# Binding an exposed β-strand on Gene 49 protein

An exposed β-strand poses a double chemical problem: a binder must satisfy its backbone hydrogen bonds while fitting the oily and charged side chains around it. Here a 94-residue minibinder faces that problem on Gene 49 protein. All structures and binding changes are a model's predictions, not measurements.

Target sequence: MSFIKLTMRCSIYQPPSTSAIESTRSAYEPLYVNSDNIETLFDAGFTIVRMASGERFDVIEKPEAILALINPCVQKVSHEETNV

Starting binder: SRARRRRIIRELRPFMQRVAARLLRLLGITDGWFRASAGQEDRGARLLRRMLRIIRSEPSEARAVRRVRRFIRRAVRRAPPIDVLMALDLLDAN

Computed backbone of the complex, before any changes:
């Protein structure tokens, strides 16, 4: 299965109540993404996940952590093979 | 053990992938993402725990694989598709 679980930041608008105070606050919800459909990861405080479909999500996981979820064994040093 | 569990899951993976693909089509998930409520995650986790119990209780790996496949086929008929999809995703992560 290629779906990974991320933590998406959502903005929740709270309309004025009896206090007439309007606000926006963050909520965090699970987001399941197919790693094959991730186009880019960009760290802008939150990580912006861009899907091949054009959808964009703000997630709390850093790009490094997301890459580790996708490929747990990608941690190899790239020059190991050249130092033979 | 963890090694035994991983071997069983590896053997299940082609079947789980076929079922997941069918469930994704049924749910109309074509853009490579979906959201799930806490209730859906809880029900998925309960299905996962039942599959893990089968894996732990069967001494034969081959029998564990067959029993989990049978459990999954039954779940596809009886549970909401999203609950089964989540359970399969969680099992694959183990």
């Amino acid at each position: 299965m290629s779906f990974i679980k991320l933590t998406m930041r959502c903005s929740i608008y709270q309309p004025p109540s009896t206090s007439a105070i309007e606000s926006t606050r963050s909520a965090y919800e699970p987001l399941y993404v197919n790693s094959d459909n991730i186009e880019t990861l960009f760290d802008a405080g939150f990580t912006i996940v861009r899907m091949a479909s054009g959808e964009r999500f703000d997630v709390i996981e850093k790009p490094e952590a997301i890459l580790a979820l996708i490929n747990p064994c990608v941690q190899k040093v790239s020059h190991e093979e050249t130092n033979v | 053990s963890r090694a035994r569990r991983r071997r069983i899951i590896r053997e299940l993976r082609p079947f789980m992938q076929r079922v997941a693909a069918r469930l994704l089509r049924l749910l109309g998930i074509t853009d490579g993402w979906f959201r799930a409520s806490a209730g859906q995650e809880d029900r998925g986790a309960r299905l996962l725990r039942r599959m893990l119990r089968i894996i732990r209780s069967e001494p034969s790996e081959a029998r564990a694989v067959r029993r989990v496949r049978r459990f999954i086929r039954r779940a596809v008929r009886r549970a909401p598709p999203i609950d089964v999809l989540m359970a399969l995703d969680l099992l694959d992560a183990n």

The binder lays its strand beside target Y32, with helices alongside. Each candidate carries mutations in the parent sequence, meaning the best binder so far, and is compared with it.

## 1. M16R/M86R

Predicted affinity is far lower. In the parent, M86 on helix 4 rests against target Y32, while M16 on helix 1 makes no lasting contact. The candidate has no reliable pose. Placing a charge against the tyrosine may be costly, although either arginine could disturb the binder's fold.

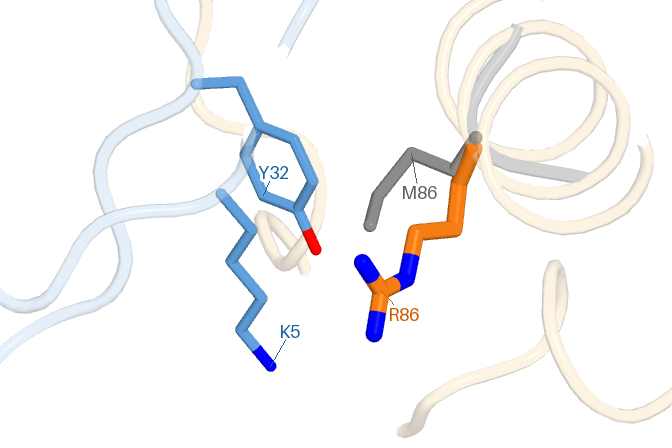
M86R laid onto the parent's pose, with the old side chain gray, the new one orange, and target K5 and Y32 blue. The close-ups each come from a single predicted structure, whose polar contacts are dashed; only those that persist from model to model count as bonds in the text.

## 2. W33E/A79S

This pair gives much lower predicted affinity. The parent's strand residue W33 lies against target L31, V33, E55 and F57; its loop residue A79 has no regular partner. No convincing complex emerges, plausibly because glutamate covers this largely nonpolar patch poorly and repels E55.

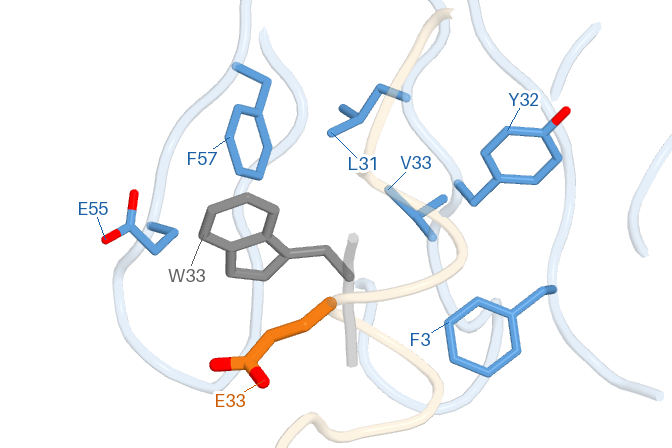
W33E on the parent's pose, with target F3, L31, Y32, V33, E55 and F57.

## 3. E41L/D92I

Predicted affinity falls sharply. Binder E41, on helix 2, forms a salt bridge with target K5, touches P30 and hydrogen-bonds to Y32. Binder D92, on helix 4, hydrogen-bonds to the backbone of target M1. Hydrocarbon side chains cannot make these polar bonds, which may explain why the pose becomes uncertain.

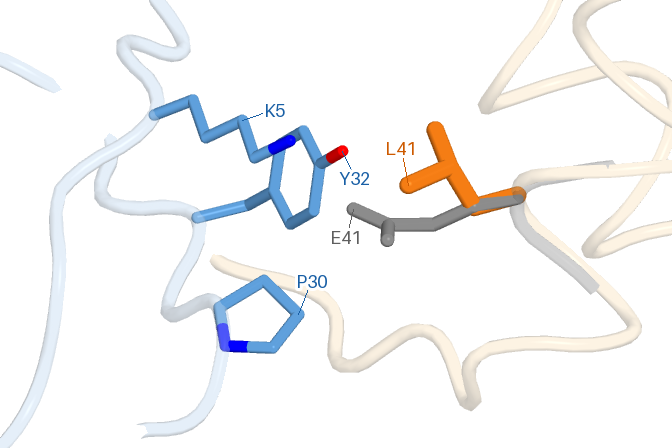
E41L on the parent's pose, with target K5, P30 and Y32.

## 4. G32D/A36L

The candidate has far lower predicted affinity. In the parent, loop residue G32 shares a backbone hydrogen bond with target N34, and strand residue A36 meets target Y32. Larger side chains may obstruct this close approach, but there is no trustworthy pose to check.

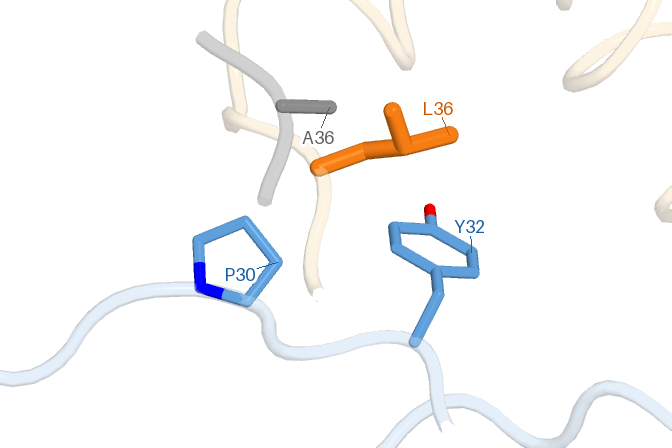
A36L on the parent's pose, with target P30 and Y32.

## 5. D31N/L85F

Predicted affinity is higher, and this candidate becomes the parent sequence. Binder loop residue 31 still touches target S53 and now hydrogen-bonds to target E55, as does binder W33. On helix 4, F85 meets target F3, whereas leucine met M1. Either the hydrogen bonds or the aromatic packing could supply the gain.

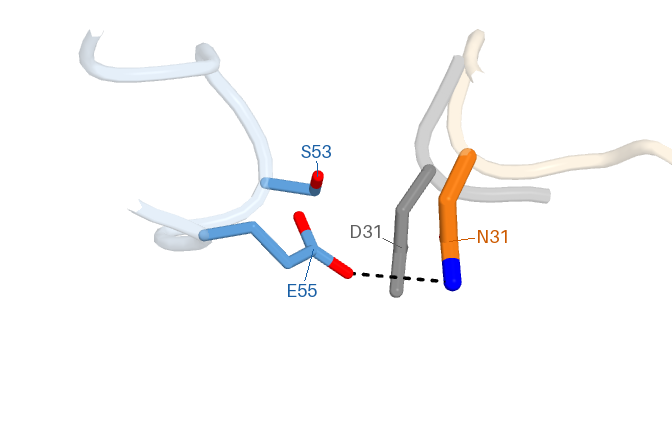
D31N with target S53 and E55.

## 6. R2K/F85V

These mutations lower predicted affinity. Binder position 2, on helix 1, has no persistent contact before or after. V85 loses the contact that phenylalanine made with target F3, suggesting that valine is too short to span the gap.

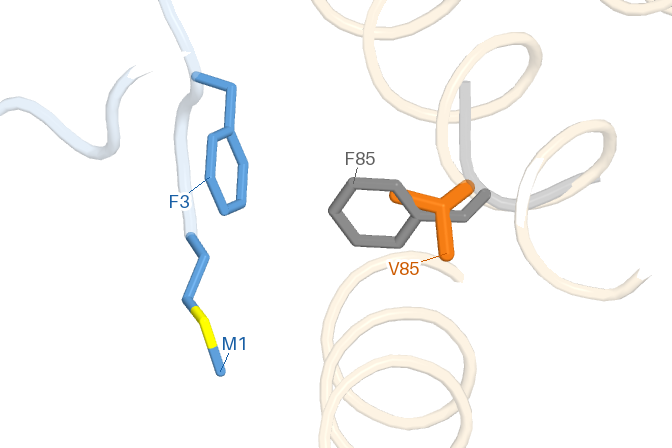
F85V with target M1 and F3.

## 7. W33R/A36L

Predicted affinity is much lower. The binder shifts: residue 33 leaves target V33, E55 and F57 for I12 and Q14, while residue 36 trades target Y32 for a backbone hydrogen bond with S11. The altered strand apparently fits its original site poorly, though neither mutation can be blamed alone.

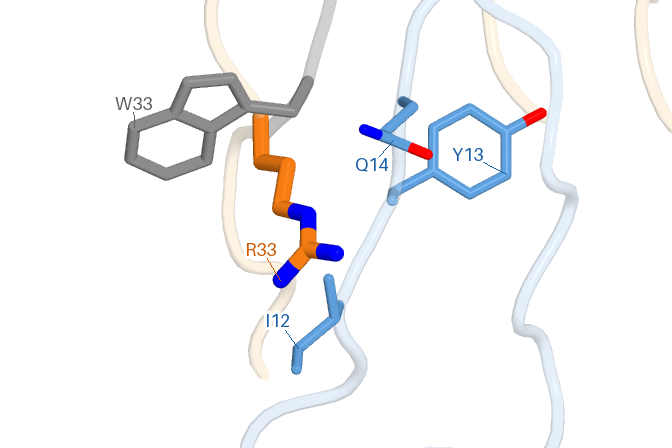
W33R with target I12, Y13 and Q14, the parent laid onto the new pose.

## 8. W33H/R35Y

A large drop in predicted affinity follows. The parent's strand residue R35 lies against target M8 and forms a salt bridge with E29. Tyrosine lacks that charge, and histidine offers target V33 and F57 less surface than tryptophan. Both losses may contribute, but the candidate cannot be placed with confidence.

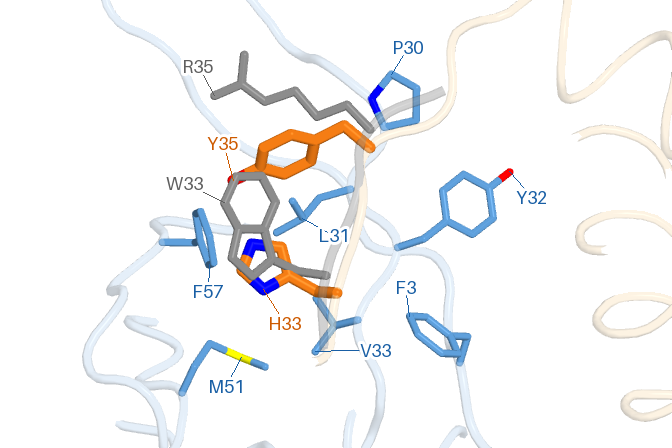
W33H/R35Y on the parent's pose, with target F3, P30, L31, Y32, V33, M51 and F57.

## 9. A20R/L24F

Here predicted affinity is far lower. On the parent's helix 1, A20 touches target M1 and L24 touches target F3. The candidate finds no dependable pose, perhaps because these nonpolar contacts leave little room for extra bulk or charge.

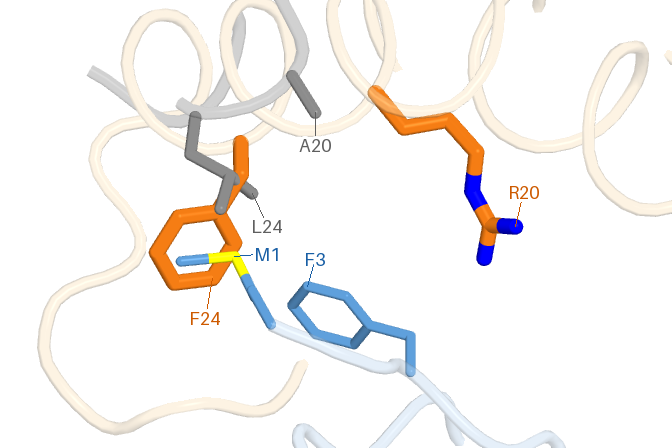
A20R/L24F with target M1 and F3.

## 10. N31D/D89V

Predicted affinity rises, making this the parent sequence. On helix 4, D89 touched only target M1 in the previous parent; V89 reaches M1, F3, I4 and Y32. Binder A36 also gains a backbone hydrogen bond with target P30, and binder L90 settles against target K5.

Meanwhile, restoring binder D31 replaces a hydrogen bond to target E55 with a close approach of like charges. That looks unfavorable, so the likelier source of the gain is valine replacing a carboxylate on a hydrophobic surface.

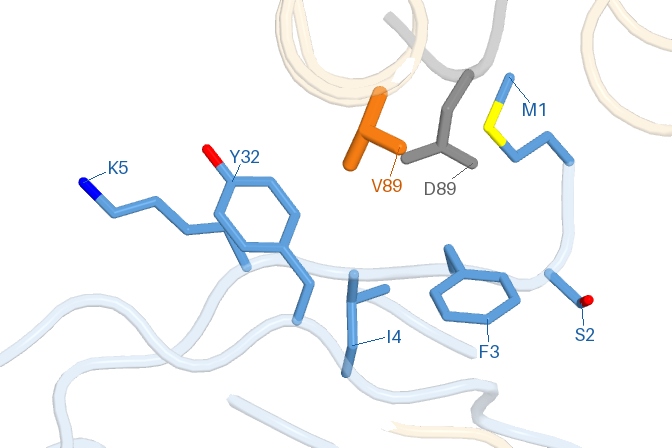
D89V with target M1, S2, F3, I4, K5 and Y32.

## 11. Q17M/W33I

The result is much lower predicted affinity. On helix 1, M17 contacts target M1, which glutamine only grazed. Binder I33 touches target L31, M51, E55 and F57 but loses tryptophan's contact with V33 and hydrogen bond to E55. Binder R35 leaves target M8, and target P30 loses its hydrogen bond with binder A36 and contact with binder E41. Hydrophobicity alone seems insufficient to seat the strand.

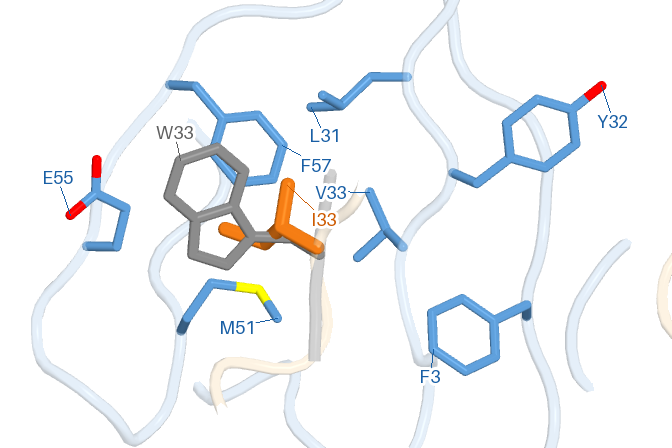
W33I with target F3, L31, Y32, V33, M51, E55 and F57.

## 12. W33R/M86V

Predicted affinity is lower. Unlike in candidate 7, binder R33 stays at the site, touching target L31, V33 and F57 and forming a salt bridge with E55. Binder V86 retains methionine's contact with target Y32, and binder D31 no longer crowds E55. However, binder A36 loses its backbone bond to target P30, so poorer strand pairing may outweigh better charge matching.

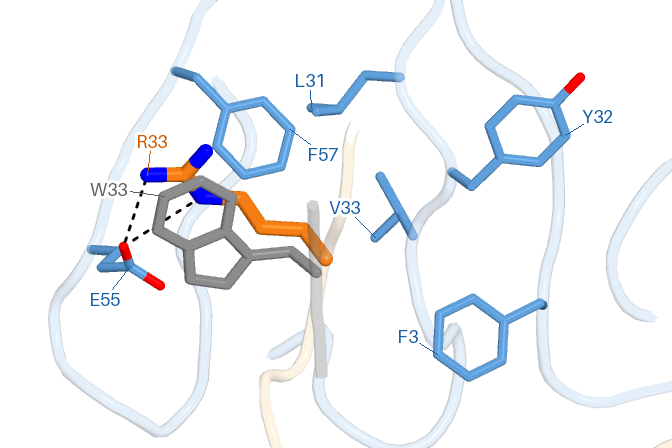
W33R with target F3, L31, Y32, V33, E55 and F57.

## 13. W33L/L88S

Predicted affinity drops steeply. The binder docks differently, with L33 against target I12, away from tryptophan's patch. Residue 88 on helix 4, which skimmed target M1, now skims P16. Leucine may be too small to anchor the original arrangement.

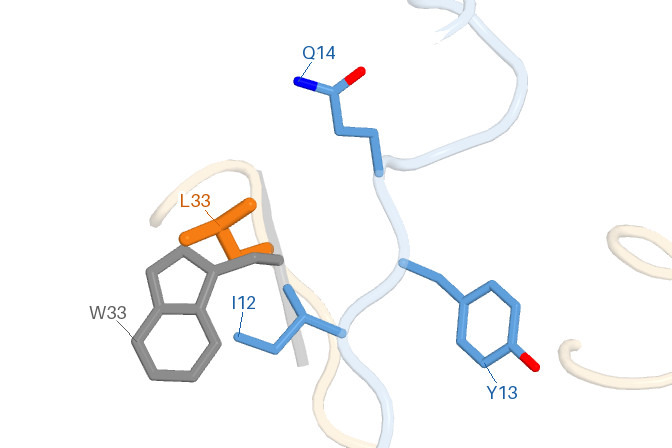
W33L with target I12, Y13 and Q14, the parent laid onto the new pose.

## 14. E41D/V89L

This candidate's predicted affinity is lower. The shorter D41 loses glutamate's hydrogen bond to target Y32 and contact with P30. Binder L89 keeps target M1 and F3 but loses I4 and Y32. The binder's A36 backbone bond and L90 contact also disappear. Even with chemical class preserved, length and branching appear to matter.

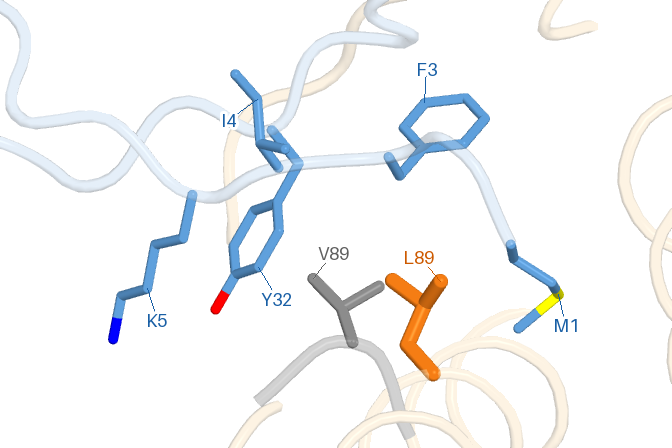
V89L with target M1, F3, I4, K5 and Y32.

## 15. D31H/A36L

Together these mutations lower predicted affinity greatly. Binder H31 removes the like charge near target E55 but only brushes M51 and S53. Binder L36 still touches target Y32, yet loses alanine's packing and backbone bond with P30. Helix 4 also loses contact with target I4 and K5. Leucine may wedge the partners apart, consistent with candidates 4 and 7.

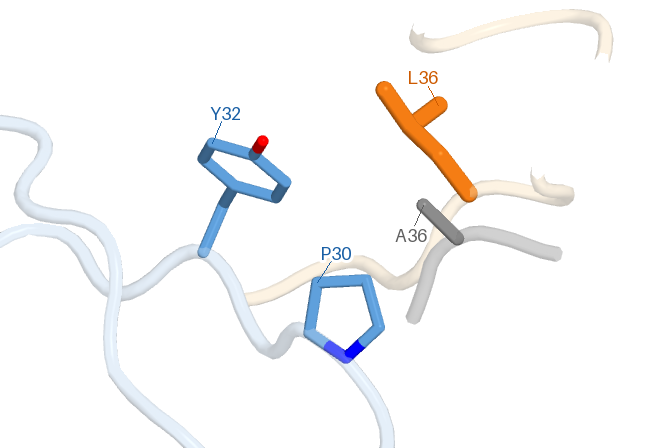
A36L with target P30 and Y32.

## 16. R13E/F85Y

Predicted affinity is far lower. Residue 13 on helix 1 loses a faint contact with target M1, while binder Y85 keeps phenylalanine's contact with target F3. Binder V89 and L90 part from target I4 and K5, respectively. The added hydroxyl or the charge reversal may displace helix 4, but the contacts do not fully explain so large a drop.

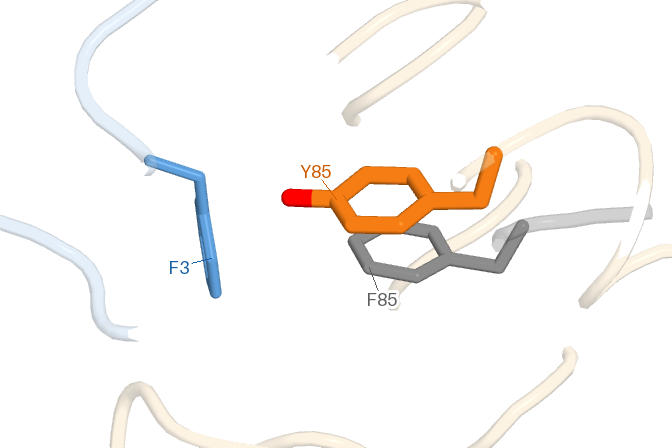
F85Y with target F3.

## What this target wants

Candidate 10 is the best overall, with far higher predicted affinity than the start. Because position 31 returns to aspartate, its net mutations are L85F/D89V.

Final binder: SRARRRRIIRELRPFMQRVAARLLRLLGITDGWFRASAGQEDRGARLLRRMLRIIRSEPSEARAVRRVRRFIRRAVRRAPPIDVFMALVLLDAN

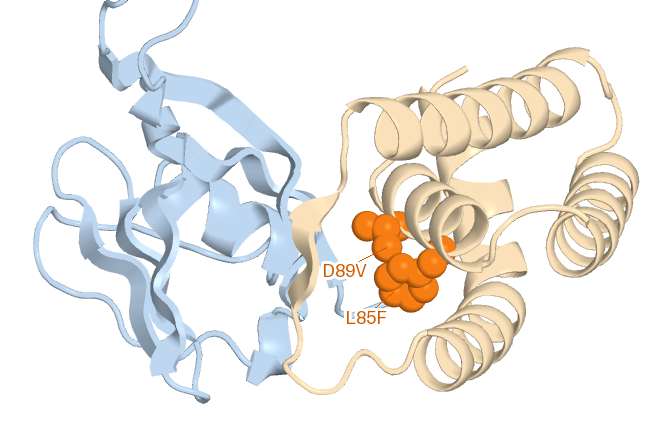
The final complex, with the target pale blue, the binder pale orange, and side chains that differ from the start as orange spheres.

Since the mutations come in pairs, individual preferences are inferences. The predictions favor backbone pairing of binder G32, F34 and A36 with target N34, Y32 and P30, with small residues at binder positions 32 and 36. They favor tryptophan at 33, combining a broad ring with a hydrogen bond to target E55, a positive charge at 35 facing target E29, and glutamate at 41 reaching target Y32.

Around target M1, F3, I4 and Y32, the predictions prefer closely fitted nonpolar binder residues: A20, L24, aromatic F85, flexible M86 and compact V89. They disfavor adding charge to this patch, enlarging binder position 36, shortening 41 or replacing W33.